Side-chain swaps in a nanobody against a bacterial EVE domain protein

The target is an EVE domain-containing protein from bacteria, possibly just one domain of it.

Target sequence: MVDEGDLILIYQEDQPVAFARIEYIEPDIKKDWHQVTLLLLSLPVQEVTWILRWSYVQGEPYTMGGKPMRLEKVERVIRPQQKEEEDPKGASREKGTGKTGRVIPFKKP

The site is mostly strands and their neighbouring loops, and the binder is a nanobody (VHH).

Starting binder: EVQLVESGGGLVQPGRSLTLSCAASGFTFSTSTMGWYRQAPGKQRELVAAIGVLWKDYIDSVRGRFTISRDNAKNSIYLQMNSLRPEDTALYYCARIFGGPDDDDDGSYWGQGTQVTVSS

Structure prediction before any mutation:
């Protein structure tokens, strides 16, 4: 599921054109549409807001200004989860430490 | 609430120019993708020109004649229309551009529009 904080790859006319981070997904006045604020990861970075259905955010192809578009989530690297602690017996346990990358948008209310 | 106020239309002879203006409020303008649409009588509303933060584009019939621009300090977009033709006659609207299929028309987000009539 694609949500705030996720990285996406934007396709235009079936070509990958930009990476972006989703900063905000907020309801639009038009029912069933969302104001999707993206941080385009260009040099310099740029903020844009697109008005999209939820399904388009999830990767369903759509059009925008007459051009075919598609968003694709860039998955996080998943690290092995650390084995649950039973007793502190030393460092010889097989359990790895799972590290979850956390992006928490501080602009979220 | 979203408000869009179009102006600058009029009756002009073929080959002349007009500049349309659109004042916007009620949403974050500076990062929004905006467009000019037009609707001739009995026809569907069509996108004519679009402007985002990084790009702008036009339908083929107006490319080279029309120029879309924006002024974020004034929350406004403009359409410079040169070399006007009778087929450009329409009611012109500005709007936020939505992603989606060709029939995304929703009258709840449209202003009154500004009439452009090109006639000798």
């Amino acid at each position: 599921m694609v949500d705030e904080g996720d990285l996406i790859l934007i396709y235009q006319e079936d070509q990958p054109v930009a990476f972006a981070r989703i900063e905000y997904i907020e309801p639009d006045i038009k029912k069933d549409w969302h104001q999707v604020t993206l941080l385009l990861l260009s040099l310099p970075v740029q903020e844009v807001t697109w008005i999209l259905r939820w399904s388009y955010v999830q990767g369903e192809p759509y059009t925008m200004g007459g051009k075919p578009m598609r968003l694709e989530k860039v998955e996080r690297v998943i690290r092995p989860q650390q084995k649950e602690e039973e007793d502190p017996k030393g460092a010889s346990r097989e359990k790895g430490t799972g590290k979850t990358g956390r992006v928490i948008p501080f602009k979220k209310p | 609430e979203v408000q869009l106020v179009e102006s600058g239309g009029g009756l002009v002879q073929p080959g002349r120019s007009l500049t349309l203006s659109c004042a916007a409020s009620g949403f974050t303008f500076s990062t929004s993708t905006m467009g000019w649409y037009r609707q001739a009588p009995g026809k569907q509303r069509e996108l004519v020109a679009a402007i985002g933060v990084l790009w702008k584009d036009y339908i083929d019939s107006v490319r080279g004649r029309f120029t879309i621009s924006r002024d974020n300090a004034k929350n406004s977009i403009y359409l410079q229309m040169n070399s006007l033709r009778p087929e450009d006659t329409a009611l012109y609207y500005c709007a936020r551009i939505f992603g989606g299929p060709d029939d995304d028309d929703d009258g709840s987000y449209w202003g009154q529009g500004t009439q452009v009539t090109v006639s000798s």

Numbering is sequential along each chain, with no antibody scheme. At the start, the binder's CDR1 lies along target E47 to T49, CDR2 meets L40, Q46, V48 and K67, and CDR3 reaches D28, K30, W33, I51, T63 and M64. Every structure and effect here comes from computational prediction, not measurement. Each candidate is built on and compared with the best design so far, which I call the reference.

1. With T31->E + T33->W + L54->V, predicted binding is weaker than the reference's. Binder T31 normally hydrogen-bonds to target T49, T33 touches target M64, and L54 touches target L40 and Q46. The variant has no reliable pose. A new carboxylate near target E47 could be unfavorable, but the three effects cannot be separated.

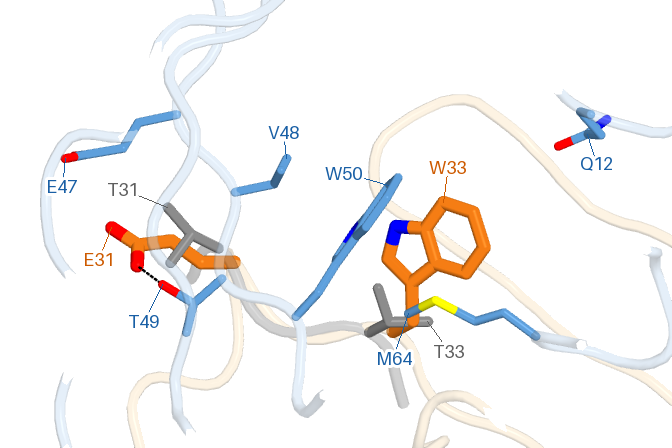
T31->E + T33->W near target E47, T49 and M64, with old side chains gray, new ones orange and target residues blue. Dashes in these pictures mark polar contacts in a single prediction; the text counts only contacts that most of the models share.

2. Binding under L54->Y is predicted to be impaired. The leucine rests against target L40 and Q46, while the tyrosine variant cannot be placed with confidence. One possibility is that its extra reach and polar hydroxyl fit poorly beside the greasy L40.

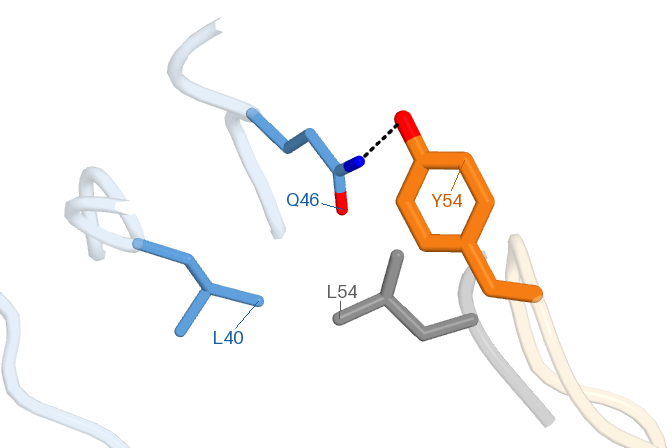
L54->Y beside target L40 and Q46.

3. The I97->H variant shows reduced binding in the model. This CDR3 isoleucine lies against target M64, a natural hydrophobic pairing. No dependable pose emerges for histidine, so I can only infer that a flat, polar ring is a poorer partner for methionine.

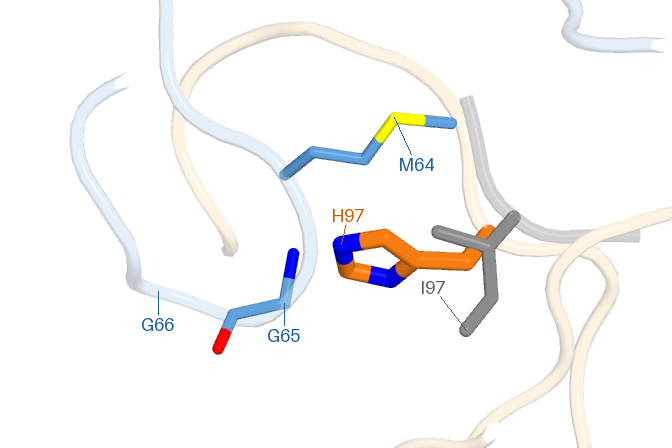
I97->H beside target M64, G65 and G66.

4. If L54->W + R96->E + Y109->T is made, binding is likely to be far poorer. In the reference's CDR3, R96 forms a salt bridge with target D28 and touches I51, and Y109 leans on target K30. Charge reversal near D28, a lost ring and extra bulk beside target L40 could all contribute, but the new geometry is uncertain.

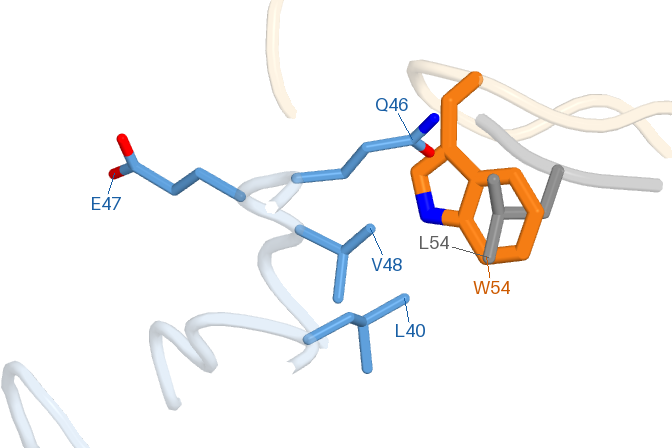
L54->W among target L40, Q46, E47 and V48.

5. For T31->S, predicted binding strength persists. Serine keeps both the backbone and side-chain hydrogen bonds to target T49 and still touches E47, though no longer V48. Binder T33 and D57 also stop packing against target M64 and K67, respectively. The hydroxyl seems more useful than the methyl, but with no gain the reference keeps threonine.

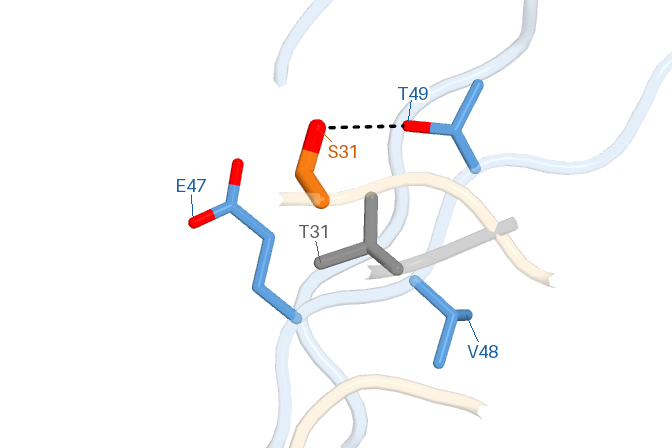
T31->S beside target E47, V48 and T49.

6. In this model, L54->F + F98->L + Y109->H appears to leave the binder worse at binding. F98 in CDR3 sits against target K30, W33 and I51, with binder Y109 also on K30. Leucine might cover that patch less fully than a ring, though without a trustworthy pose or separate swaps the cause stays open.

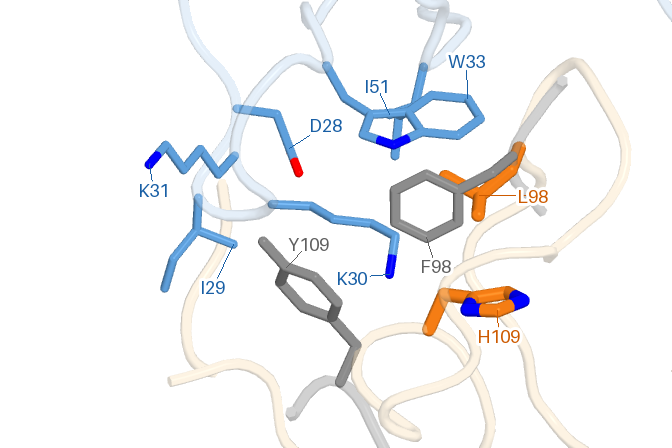
F98->L + Y109->H near target D28, K30, W33 and I51.

7. The prediction for T31->A + T33->I + W55->L is weaker binding than the reference's. Alanine lacks the hydroxyl that bonds to target T49, isoleucine adds bulk by target M64, and binder W55 has no consistent contact to lose at this stage. The variant's placement is unresolved, and the missing hydroxyl is only one suspect.

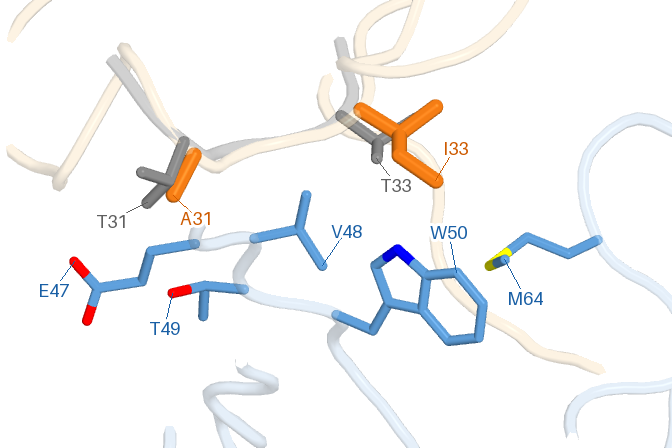
T31->A + T33->I near target T49, W50 and M64.

8. Under L54->K + R96->S + G100->L, modelled binding is impaired. The swaps put a charge by target L40, remove the arginine that pairs with target D28, and enlarge a CDR3 glycine whose backbone bonds to target T63. Any might matter, and the model offers no firm pose to decide among them.

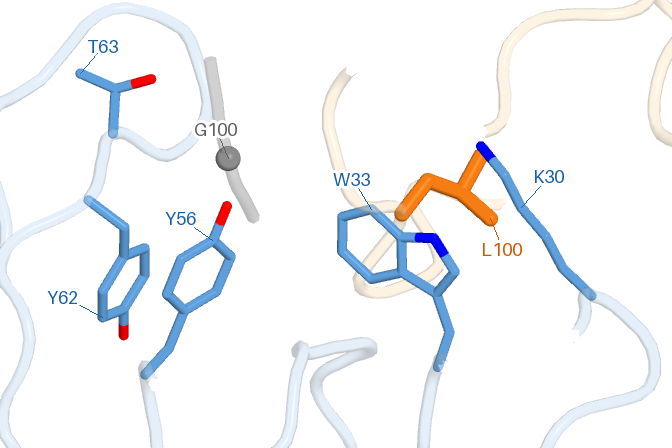
G100->L laid onto the earlier design's pose, near target W33, Y56, Y62 and T63.

9. The V53->Y variant shows reduced predicted binding. This CDR2 valine makes a compact hydrophobic contact with target V48. Tyrosine may be too large for the space, although its own contacts cannot be read reliably.

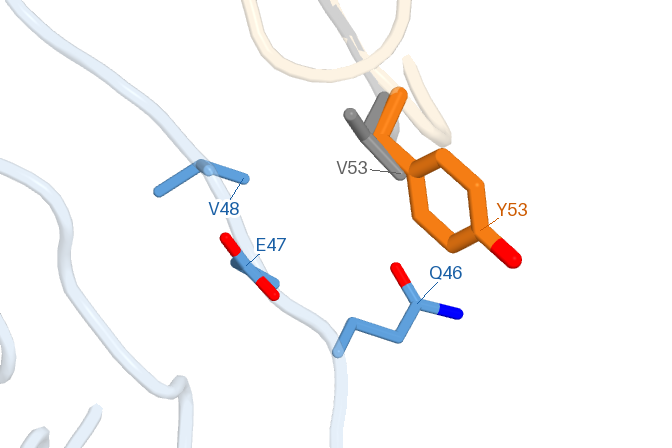
V53->Y laid onto the earlier design's pose, beside target Q46, E47 and V48.

10. If G99->R is made, binding is expected to be far poorer. G99 in CDR3 pairs backbone to backbone with target I51, which brings the chains close together. The variant has no convincing pose, and my inference is that a long, charged side chain obstructs the approach that glycine allows.

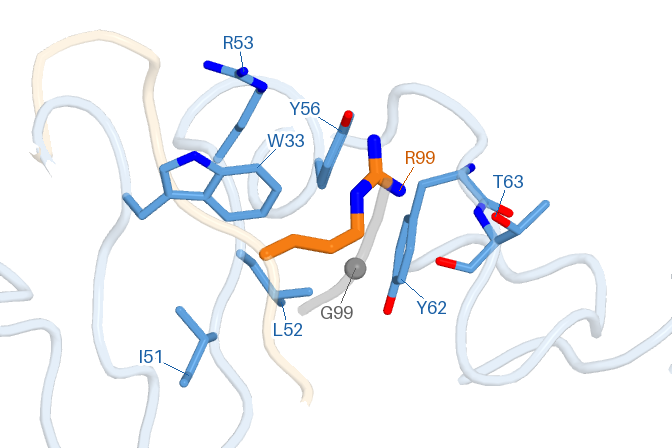
G99->R laid onto the earlier design's pose, near target W33, I51, R53 and Y56.

11. For K56->I, predicted binding strength grows. Neither residue holds a steady target contact, but the CDR2 neighbours shift: binder L54 trades target Q46 for W50, and binder W55 now meets target M64 and K67. The benefit is probably indirect, with the branched isoleucine changing how the loop presents its hydrophobic residues. This becomes the reference.

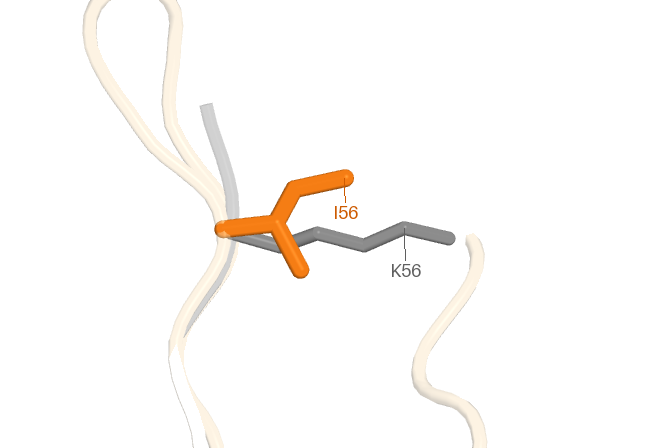
K56->I, with no target residue close enough to draw.

12. In this model, T31->Y appears to make a worse binder. Tyrosine retains the packing against target E47 and V48 and the backbone bond to T49, but loses the side-chain bond to T49. Together with the serine result, this suggests the position needs a hydroxyl close to the backbone.

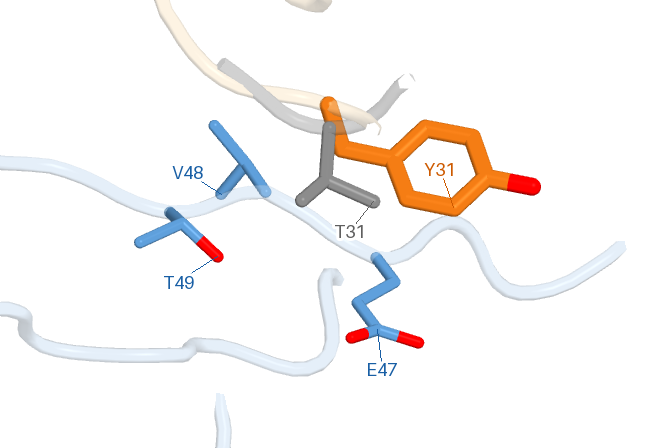
T31->Y beside target E47, V48 and T49.

13. With G52->D, predicted binding improves on the reference. The CDR2 glycine makes no lasting contact, whereas aspartate hydrogen-bonds to target W50, whose indole NH is a good partner for a carboxylate. Binder L54 gains target I10, and I97 gains target G65. These gains apparently outweigh the loss of binder R96's salt bridge to target D28 and the approach of binder D57 to the like-charged target E13. The swap is carried forward.

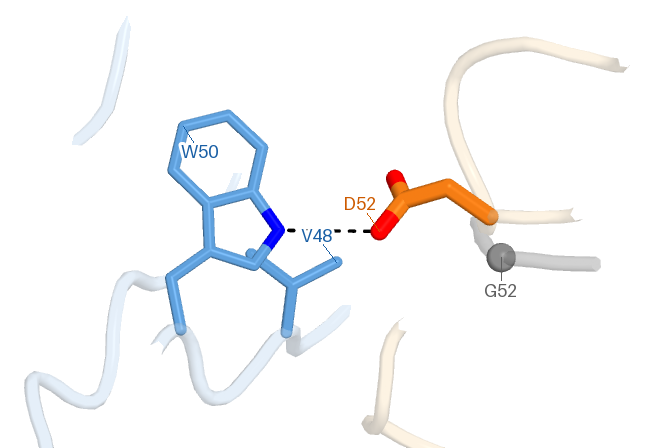
G52->D beside target V48 and W50.

14. Binding under D57->N + G100->N + D102->L is computed to be improved. In CDR2, N57 gives up the salt bridge to target K67 but still lies against it, removes the like-charge pairing with E13, and hydrogen-bonds to the G65 backbone. In CDR3, N100 keeps the backbone pairing with target T63 while losing another bond to it, and L102 exchanges a bond to the target G66 backbone for packing against P61 and Y62. Elsewhere, binder A50 and L54 gain target G65 and A18, respectively, while D104 loses a salt bridge to target R53 and D106 a backbone bond to target K30. This comparison cannot divide the credit, and all three swaps enter the reference.

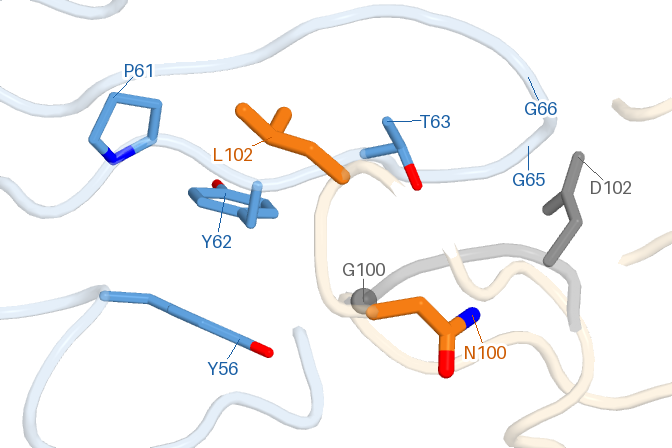
G100->N + D102->L near target P61, Y62, T63 and G66.

15. The N100->G variant shows essentially unchanged binding in the model. Glycine makes the same backbone pairing with target T63, so the asparagine side chain seems dispensable. Binder L102 also comes away from target P61 and Y62 at no evident cost. The reference keeps N100.

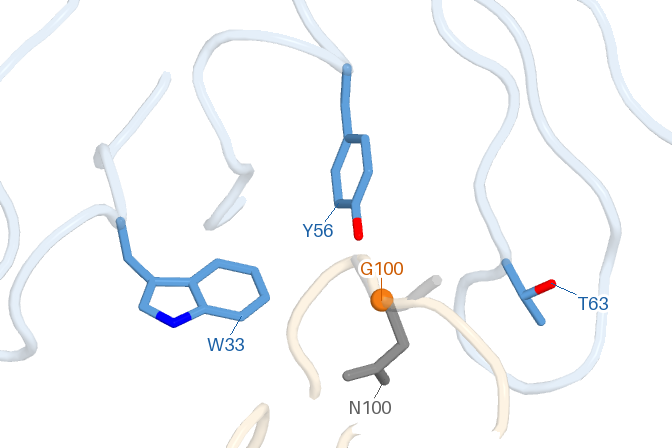
N100->G near target W33, Y56 and T63.

16. If N100->G + L102->D + D103->N is made, binding is likely to be comparable. The backbone bond to target T63 survives, D102 replaces packing against target P61 and Y62 with a salt bridge to R53, and position 103 has no stable contact either way. Since two of candidate 14's swaps are undone here, D57->N probably explains that gain, though D103->N keeps this from being a clean test. The reference stays.

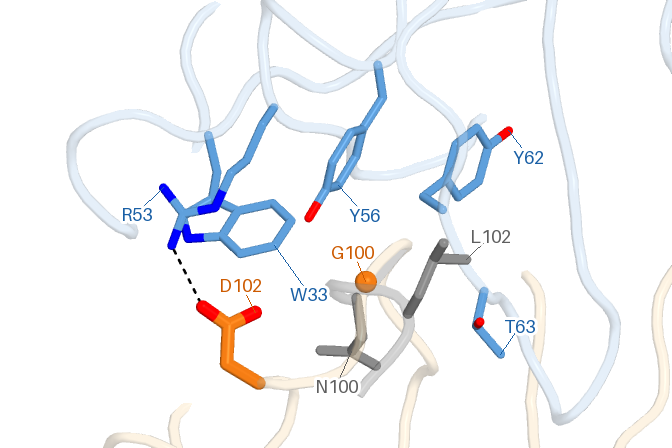
L102->D + N100->G near target R53, Y62 and T63, with the old binder laid onto the new pose.

17. For D104->Q, computed binding strength holds. Both side chains only graze target T63, so this CDR3 position appears peripheral in the current pose, and its charge seems to matter little. The swap is not kept.

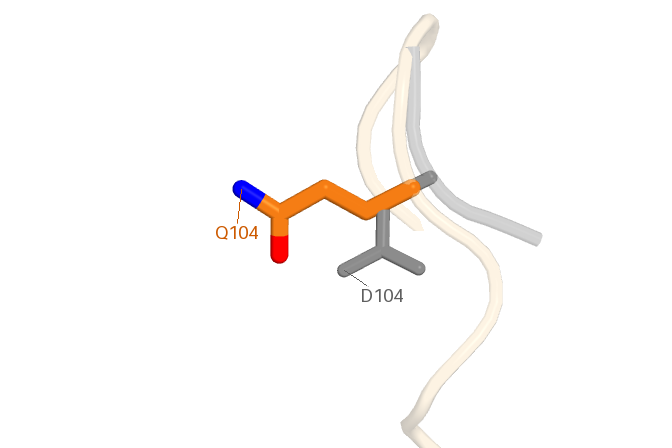
D104->Q, with no target residue near enough to show.

18. In this model, L54->F appears to leave binding no better or worse. Phenylalanine keeps target L40 and W50 and touches V48 in place of A18, while binder T33 gains a hydrogen bond to W50. The patch seems to accept a nonpolar ring. That fits the hydroxyl being tyrosine's problem in candidate 2, although the surrounding loop has changed since. Leucine stays.

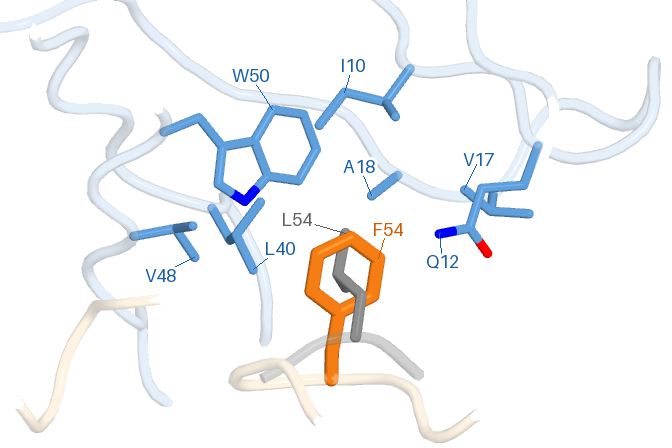
L54->F among target A18, L40, V48 and W50.

19. With W55->F, predicted binding is about level with the reference. The smaller ring still covers target M64 and K67 but loses Q12. Binder T33 gains a hydrogen bond to target W50, and L54 loses target A18. Either aromatic seems adequate against the methionine and the lysine's aliphatic stem, and the reference keeps tryptophan.

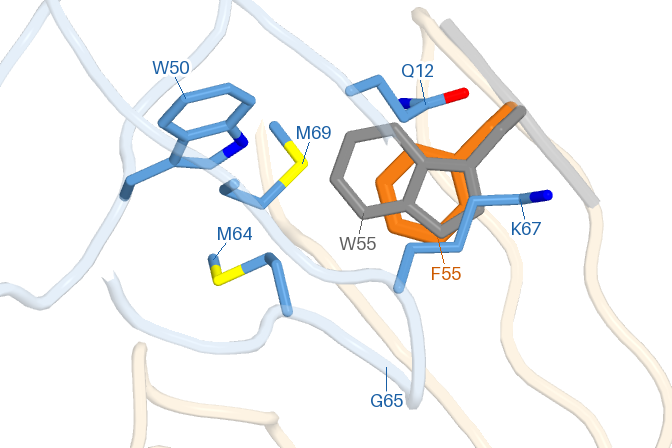
W55->F near target Q12, M64 and K67.

The best design overall is candidate 14, carrying G52->D + K56->I + D57->N + G100->N + D102->L. Its predicted binding is far better than the start's, and its interface is modelled with confidence.

Final binder: EVQLVESGGGLVQPGRSLTLSCAASGFTFSTSTMGWYRQAPGKQRELVAAIDVLWINYIDSVRGRFTISRDNAKNSIYLQMNSLRPEDTALYYCARIFGNPLDDDDGSYWGQGTQVTVSS

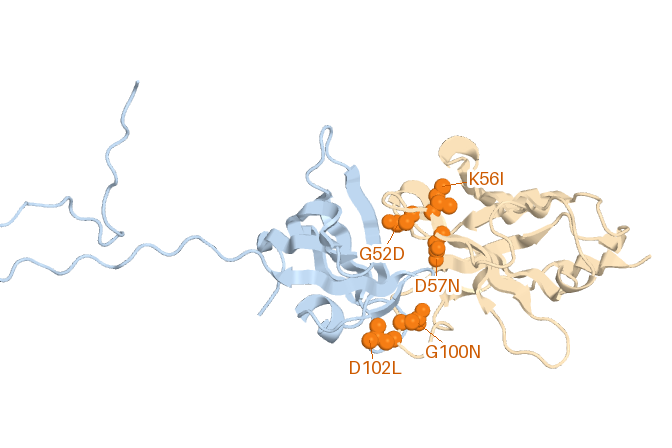
The whole final complex, target pale blue and binder pale orange, with side chains that differ from the start as orange spheres.

So what does this target want? The predictions favor a binder that pairs its backbone with the target's strands: position 31 with T49, 99 with I51 and 100 with T63. They favor threonine or serine at 31 and glycine at 99, while 100 takes glycine or asparagine. Hydrophobic contacts surround these bonds, with compact binder V53 on target V48, leucine or phenylalanine at 54 on target L40 and W50, an aromatic at 55 on target M64 and K67, and I97 by target M64 and G65. Binder R96, F98 and Y109 cluster around target I51 and look worth keeping, though they are only changed in combinations.

The clearest predicted gains come from CDR2: aspartate at 52 to bond with target W50, isoleucine at 56 apparently to position its neighbours, and probably neutral asparagine at 57 by target G65. Binder positions 102 to 104 tolerate the alternatives tried. The predictions argue against tyrosine at 31, 53 or 54, histidine at 97 and, most strongly among single swaps, arginine at 99.